The target is the sensor histidine kinase NatK-like C-terminal domain-containing protein from Oscillospiraceae: MSGNNIIDAVINCKAAEAETLSIPFQYSVELPHPIEIDQVDICAILSNQIDNAFEASQQLSDTTKRNVSVKIWVKNDSTLFFRVENYVDADPLISNPNLQTTKADSQELHGLGLQNIADTAKKYGGALRSSYQDHYFVSTAFVCLNPF
The binder is a 93-residue minibinder, and its starting sequence serves as the first baseline: SKSLAEELLDLEVDVAELVQAEVRSGEAGISKAELARVLDRIYRAYDEAYAEGSPDAIQSLARKLARVLDEGLSNHPEAAERLKRALEEAVNQ

Modelled complex:
């Protein structure tokens, strides 16, 4: 439906998993044209981001607060974004600032695939960024569609 | 409303896109190696500004990015100046 078969397959698979885990899951995919990103790399970014959000959601003591959303879009016909947000009780970046780094200096100590996501994005001239806003942890990966 | 981290990310991405557009135009003759080094330094500048976490983080990132452009594109001074002007506009918007 989004115009990318691999993104659709990952989203459908994760939506089915979210239902099994009783995690509310919303998604929006807006791709104005076909994208030329290796299928394995799309999975390495998007699947790992969503898996991390599901794991964090399963650790919430109040299960009625579970909420995960995915947004995928293109900016300026040149940059593809994967943003995954999940509800959290407190800012995880205060206790674990390594979630923000784009360098793998910490030897992937705290990442459930974070180093893999970041390394994959870097192949396409991009990066992985994390932030926190109003009880939501925001994981944003971006890649250049025409990197050189 | 945007968080500080989102504002920093927007600036980081805007500058990276501007640099890539300069390379694609071909007018300045910026090499792939030069582009890769500039992008890496842009991303490091983001990490430094984010780690500061101060109210001045946007201006700190902007100053670091201007330095990256001057140093990374020292062989292309007219392109560096165009990119710095675009950076100033992005920050002041």
């Amino acid at each position: 439906m989004s115009g990318n078969n691999i993104i659709d397959a990952v989203i459908n698979c994760k939506a089915a998993e979210a239902e099994t885990l009783s995690i509310p899951f919303q998604y929006s995919v807006e791709l104005p044209h076909p994208i030329e990103i290796d299928q394995v790399d799309i999975c390495a970014i998007l699947s790992n981001q969503i898996d991390n959000a599901f794991e964090a959601s399963q650790q919430l003591s109040d299960t009625t607060k579970r909420n995960v959303s995915v947004k995928i879009w293109v900016k300026n016909d040149s940059t593809l974004f994967f943003r995954v947000e999940n509800y959290v009780d407190a800012d995880p970046l205060i206790s674990n600032p390594n979630l923000q780094t784009t360098k793998a200096d910490s030897q992937e100590l705290h990442g459930l695939g974070l180093q893999n996501i970041a390394d994959t994005a870097k192949k396409y001239g991009g990066a992985l960024r994390s932030s926190y806003q109003d009880h939501y942890f925001v994981s944003t990966a971006f890649v250049c569609l025409n990197p050189f | 409303s945007k968080s500080l981290a989102e504002e920093l990310l927007d600036l980081e991405v805007d500058v990276a896109e501007l640099v890539q557009a300069e390379v694609r135009s071909g007018e300045a003759g910026i090499s792939k190696a030069e582009l890769a080094r500039v992008l890496d330094r842009i991303y490091r500048a983001y990490d430094e500004a984010y780690a500061e976490g101060s109210p001045d983080a946007i201006q700190s990132l902007a100053r670091k990015l201007a330095r990256v452009l001057d140093e990374g594109l020292s062989n292309h001074p007219e392109a560096a100046e165009r990119l710095k002007r675009a950076l100033e506009e992005a920050v002041n918007q």

The site is a face of target strands edged by loops. It mixes greasy residues (F81, F142, C144, and F148 in a loop) with charged and polar ones (K75, N76, R129). Two binder helices cover it. Helix 1 brings L9, E12, V13, D14, E17 and Q20; helix 2 brings K32, L35, L39, Y43, Y46, D47 and Y50. Both the structures and the verdicts here are computed: a structure prediction model's view of the interface stands in for any measurement of binding. Each edit is made on the best design so far, called the baseline.

The first design carries E17R, in helix 1. Against the target, the E17R form is predicted to perform far worse than the baseline, which stays. In the baseline, binder E17 hydrogen-bonds to target N76 and T79. R17 only grazes N76 and S78. The likely cost is those hydrogen bonds, which the new side chain does not replace.

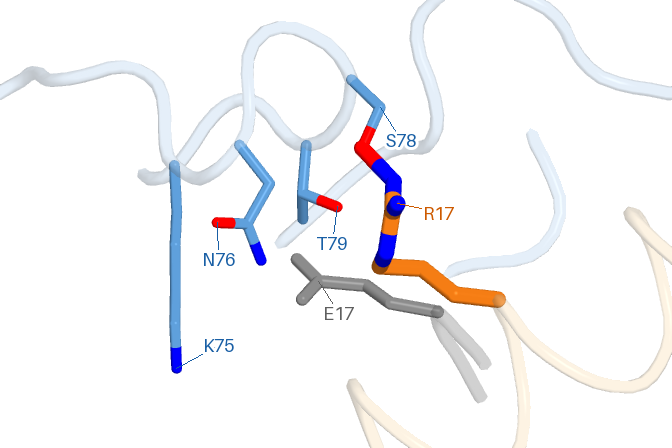
E17R in the binder, old side chain gray and new one orange, with target K75, N76, S78 and T79 in blue. These views use one predicted model apiece and draw its polar contacts as dashes; the text follows the consensus of the predictions, so the two can differ.

The next design tries D47A, in helix 2; binding to the target drops, per model, by a plain margin. The baseline is unchanged. Binder D47 forms a salt bridge with target R129, and A47 leaves only a slight contact there. Alanine has no charge to offer an arginine, which probably explains the loss.

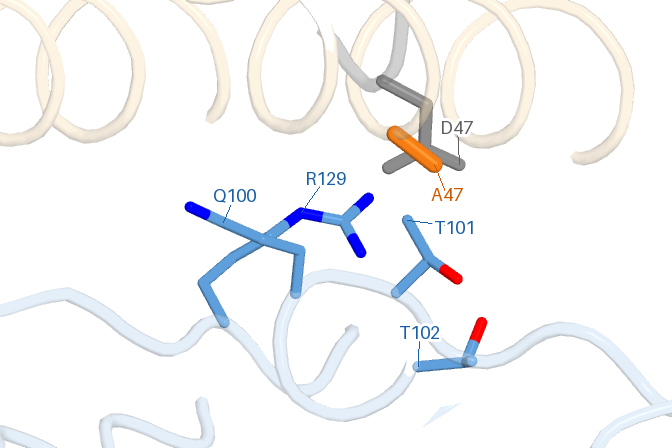
D47A in the binder, shown with target Q100, T101, T102 and R129.

Position 17 comes up again, now as E17A. Regarding the target, the E17A variant is predicted to be a far worse binder than the baseline, so E17 is kept. The model finds no reliable placement for this variant, so its new contacts can't be read. What A17 cannot do is hydrogen-bond through its side chain to target N76 and T79, and that loss fits both edits seen here so far.

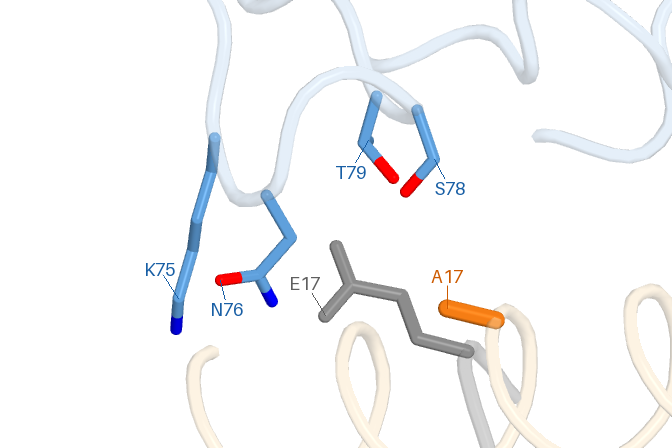
E17A in the binder, shown with target K75, N76, S78 and T79.

V13D in the binder, on helix 1: likely a much poorer binder than the baseline, by the model's estimate, and not carried forward. V13 rests against target T79, F81 and F142. The variant has no dependable pose, but a charged aspartate is a poor match for two phenylalanines, so burying it there probably costs too much.

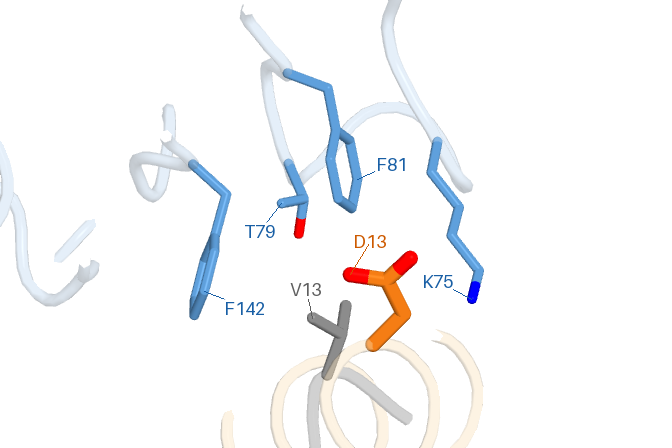
V13D laid onto the earlier design's pose, with target K75, T79, F81 and F142.

The next design has L9A, also in helix 1. Against the target, the L9A form is predicted to perform far worse than the baseline, which again stands. Binder L9 lies against target R129, T140 and F142. The model doesn't settle on an interface for A9. Alanine is still nonpolar but much smaller, so the likely problem is lost greasy contact.

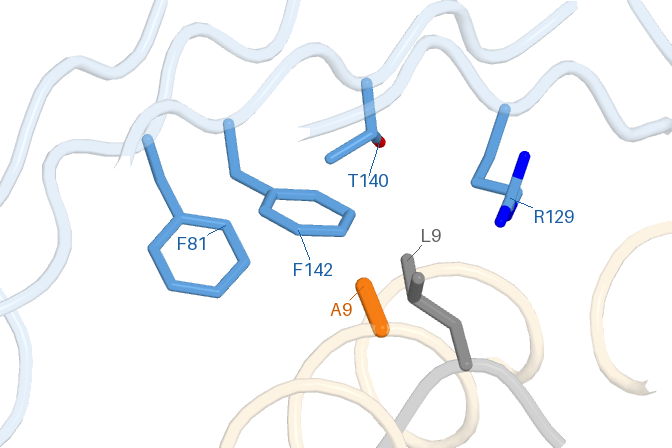
L9A in the binder, shown with target F81, R129, T140 and F142.

This design pairs E12Y with Q20L, both in helix 1; binding to the target drops sharply, per model, and neither edit is kept. In the baseline, binder E12 makes a salt bridge with target R129, while Q20 sits against C144. The pair yields no trustworthy pose. Losing the acid opposite R129 is a plausible cause, but the edits came together and the blame can't be divided.

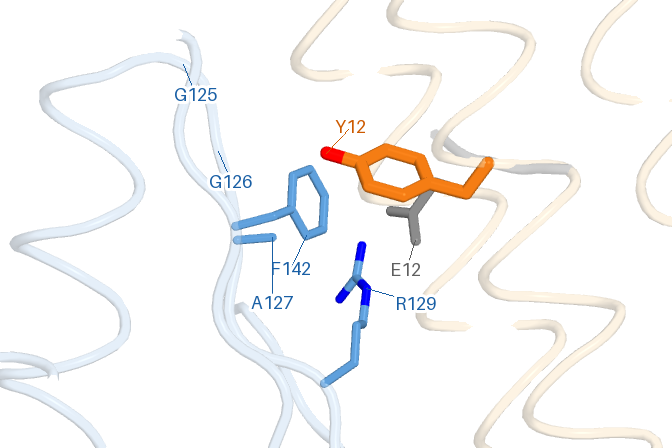
E12Y laid onto the earlier design's pose, with target G125, G126, A127, R129 and F142.

Two helix 2 edits come next, L35R and Y43F. Regarding the target, the variant with both is predicted to be a far worse binder than the baseline, which is retained. Binder L35 rests on target F148. The side chain of Y43 hydrogen-bonds to the backbone of G125 and lies against G125, G126 and F142, while its own backbone hydrogen-bonds to R129. The pose is too uncertain to show what survives. A charged arginine facing F148 is one suspect, and the lost tyrosine hydroxyl is another.

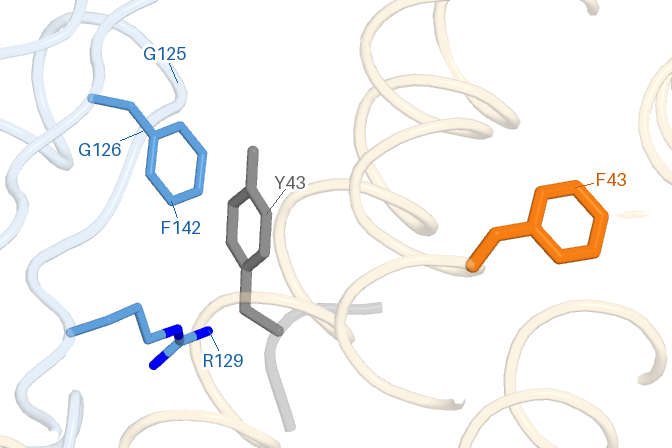
Y43F laid onto the earlier design's pose, with target G125, G126, R129 and F142.

Y43F returns in the next design, this time with Y46F. Y43F and Y46F in the binder: likely on par with the baseline, in the model's view, so the baseline is not replaced. F43 gives up the side-chain hydrogen bond to G125 but keeps its ring against target G125, G126 and F142, and its backbone bond to R129. F46 touches R129 less than Y46 does. Binder Q20 gains a hydrogen bond to the backbone of G125, which may offset the loss. With Y43F tolerated here, L35R looks the likelier fault in the previous pair, though nothing isolates it.

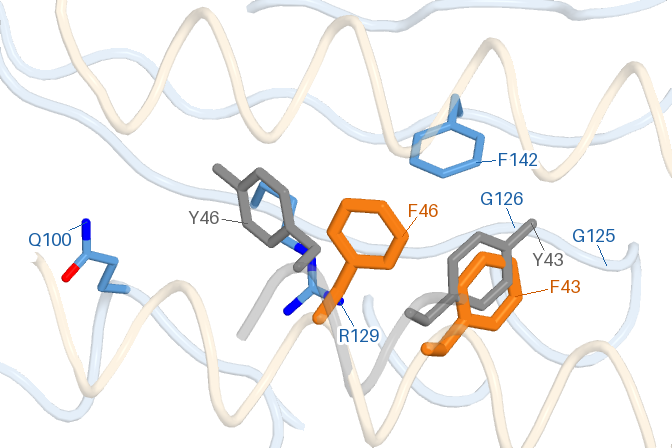
Y43F and Y46F in the binder, shown with target Q100, G125, G126, R129 and F142.

Position 47 gets a second edit, D47Y. Against the target, the D47Y form is predicted to perform far worse than the baseline, and D47 remains. The model offers no firm pose. Like alanine, tyrosine lacks the negative charge that pairs with target R129, and it is also far bulkier than aspartate. The lost charge fits both edits at this position.

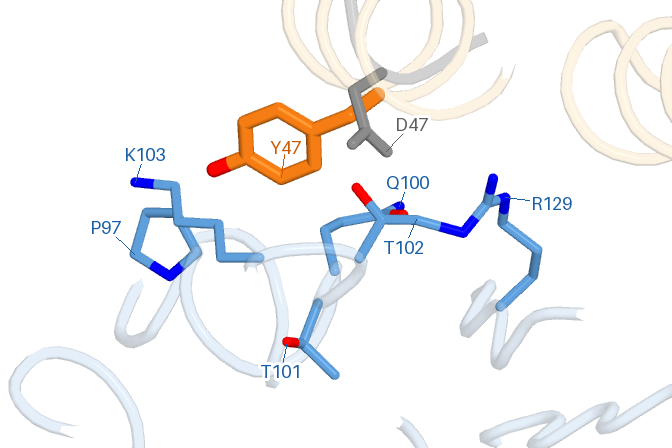
D47Y in the binder, shown with target P97, Q100, T101, T102, K103 and R129.

The next design combines E17R with L35I; binding to the target drops, per model, and the baseline holds. R17 again makes only light contact with target N76 and S78, in place of hydrogen bonds to N76 and T79. I35 still rests on F148, as L35 does. Elsewhere, binder D14 loses its salt bridge with K75 and Y43 its side-chain bond to G125, while V23 gains contact with F148. The drop is smaller than for E17R alone, and the contacts don't clearly say why.

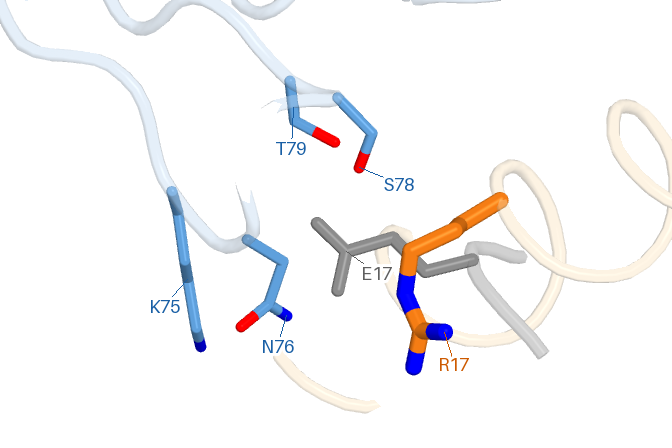
E17R in the binder, from the design that also carries L35I, with target K75, N76, S78 and T79.

Helix 1 now takes L9D and E12Q together. Regarding the target, this variant is predicted to be a far worse binder than the baseline, so both originals stay. L9 covers target R129, T140 and F142, and E12 pairs with R129. No confident interface emerges for the double edit. It puts a charge where a greasy side chain met F142 and removes one that faced R129; either could hurt, and the two aren't separated.

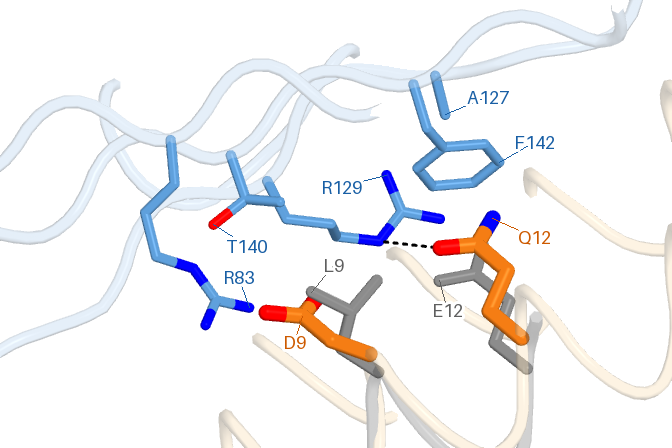
L9D and E12Q in the binder, shown with target R83, A127, R129, T140 and F142.

E17D and D47L in the binder: likely a far poorer binder than the baseline, according to the model, and set aside. The baseline has E17 hydrogen-bonded to target N76 and T79, and D47 in a salt bridge with R129. The new pose can't be relied on. Leucine removes the charge facing R129, as alanine and tyrosine did, which is probably part of the trouble. Whether the shorter acid at 17 also hurts is left open.

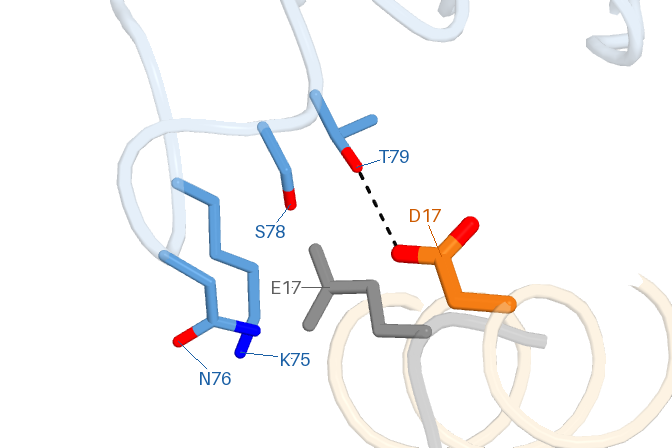
E17D in the binder, from the design that also carries D47L, with target K75, N76, S78 and T79.

The next design changes two helix 2 residues, R41Y and Y50D. Against the target, the form with both is predicted to perform better than the baseline, and it becomes the new baseline. Position 41 has no steady target contact before or after. Y50 rests on target Q100, and D50 only brushes it. Binder S3, in the loop before helix 1, gains a hydrogen bond to Q133. These contacts don't really account for the gain, and it can't be assigned to either edit.

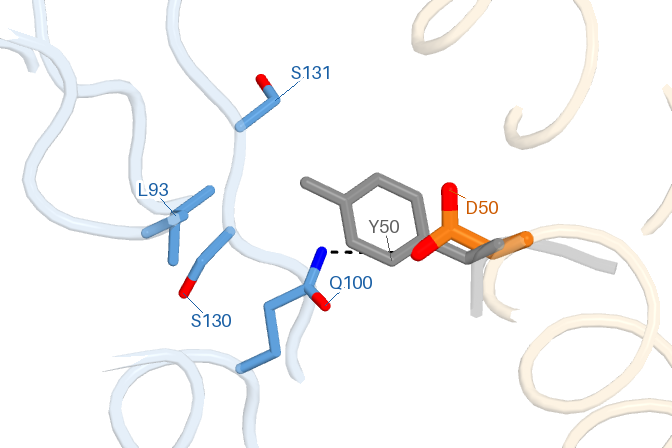
Y50D in the binder, shown with target L93, Q100, S130 and S131.

On that new baseline, the next design tries Q20I, in helix 1; binding to the target rises, per model, and the edit is carried forward. Q20 touches target C144, while I20 covers both C144 and P147. Binder V23 also reaches P147, and R24 hydrogen-bonds to the backbone of D77, though S3 loses its bond to Q133. A greasy side chain probably suits C144 and P147 better than a polar amide.

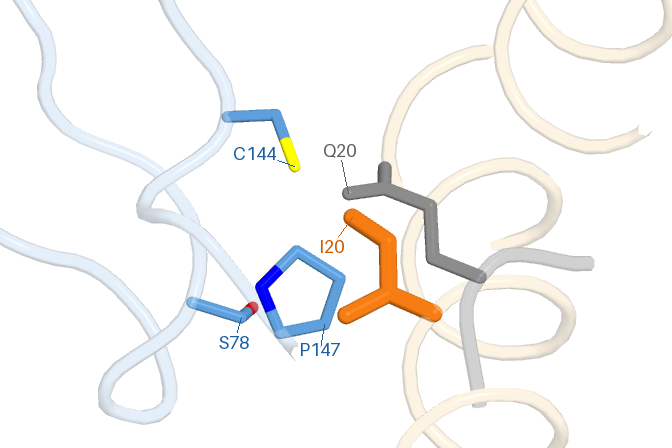
Q20I in the binder, shown with target S78, C144 and P147.

The next design has R24N, near the end of helix 1. Regarding the target, the R24N variant is predicted to be a far worse binder than the baseline, which keeps R24. That arginine hydrogen-bonds to the backbone of target D77 and lies against S78 and P147; N24 makes only faint contact with N146. Binder V23 also loses P147 and F148. Asparagine is likely too short to replace what arginine does.

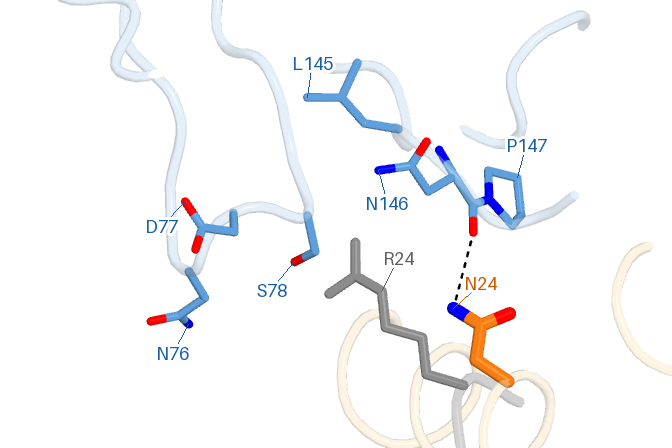
R24N in the binder, shown with target N76, D77, S78, L145, N146 and P147.

The best design overall is therefore the start plus R41Y, Y50D and Q20I, predicted to bind far better than the start: SKSLAEELLDLEVDVAELVIAEVRSGEAGISKAELARVLDYIYRAYDEADAEGSPDAIQSLARKLARVLDEGLSNHPEAAERLKRALEEAVNQ

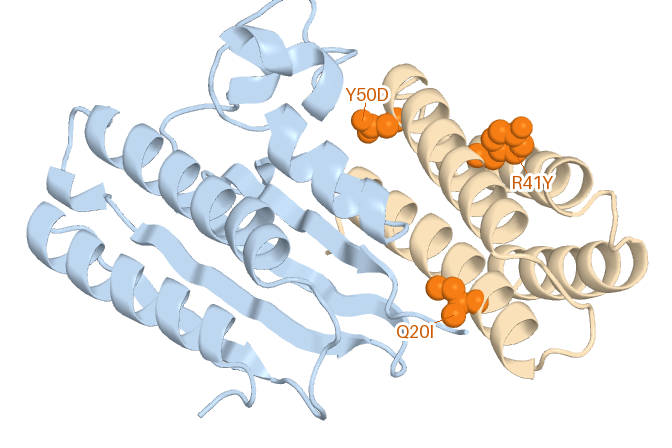
The whole final complex, target pale blue and binder pale orange, with the side chains at the edited positions 20, 41 and 50 as orange spheres.

For this target, the predictions favor a greasy core ringed by well-placed charges. Leucine at 9 and valine at 13 cover F142, and V13 also meets F81; trimming L9 or charging V13 is predicted to be costly. Isoleucine at 20 suits C144 and P147. Position 35 faces F148 and seems to want a greasy side chain, though both edits there came with others. At 43 an aromatic ring appears to matter more than the hydroxyl.

Target R129 wants acids: D47 is well supported, since every replacement fares worse, while E12 was only changed alongside other residues. Glutamate at 17 serves N76, S78 and T79, and neither arginine nor alanine stands in for it. Arginine at 24 is favored for its reach to D77. In the final model D50 pairs with K103, a plausible benefit, but its edit arrived with R41Y and is unproven alone. The things to avoid are charges against the phenylalanines, and neutral side chains where an acid meets R129.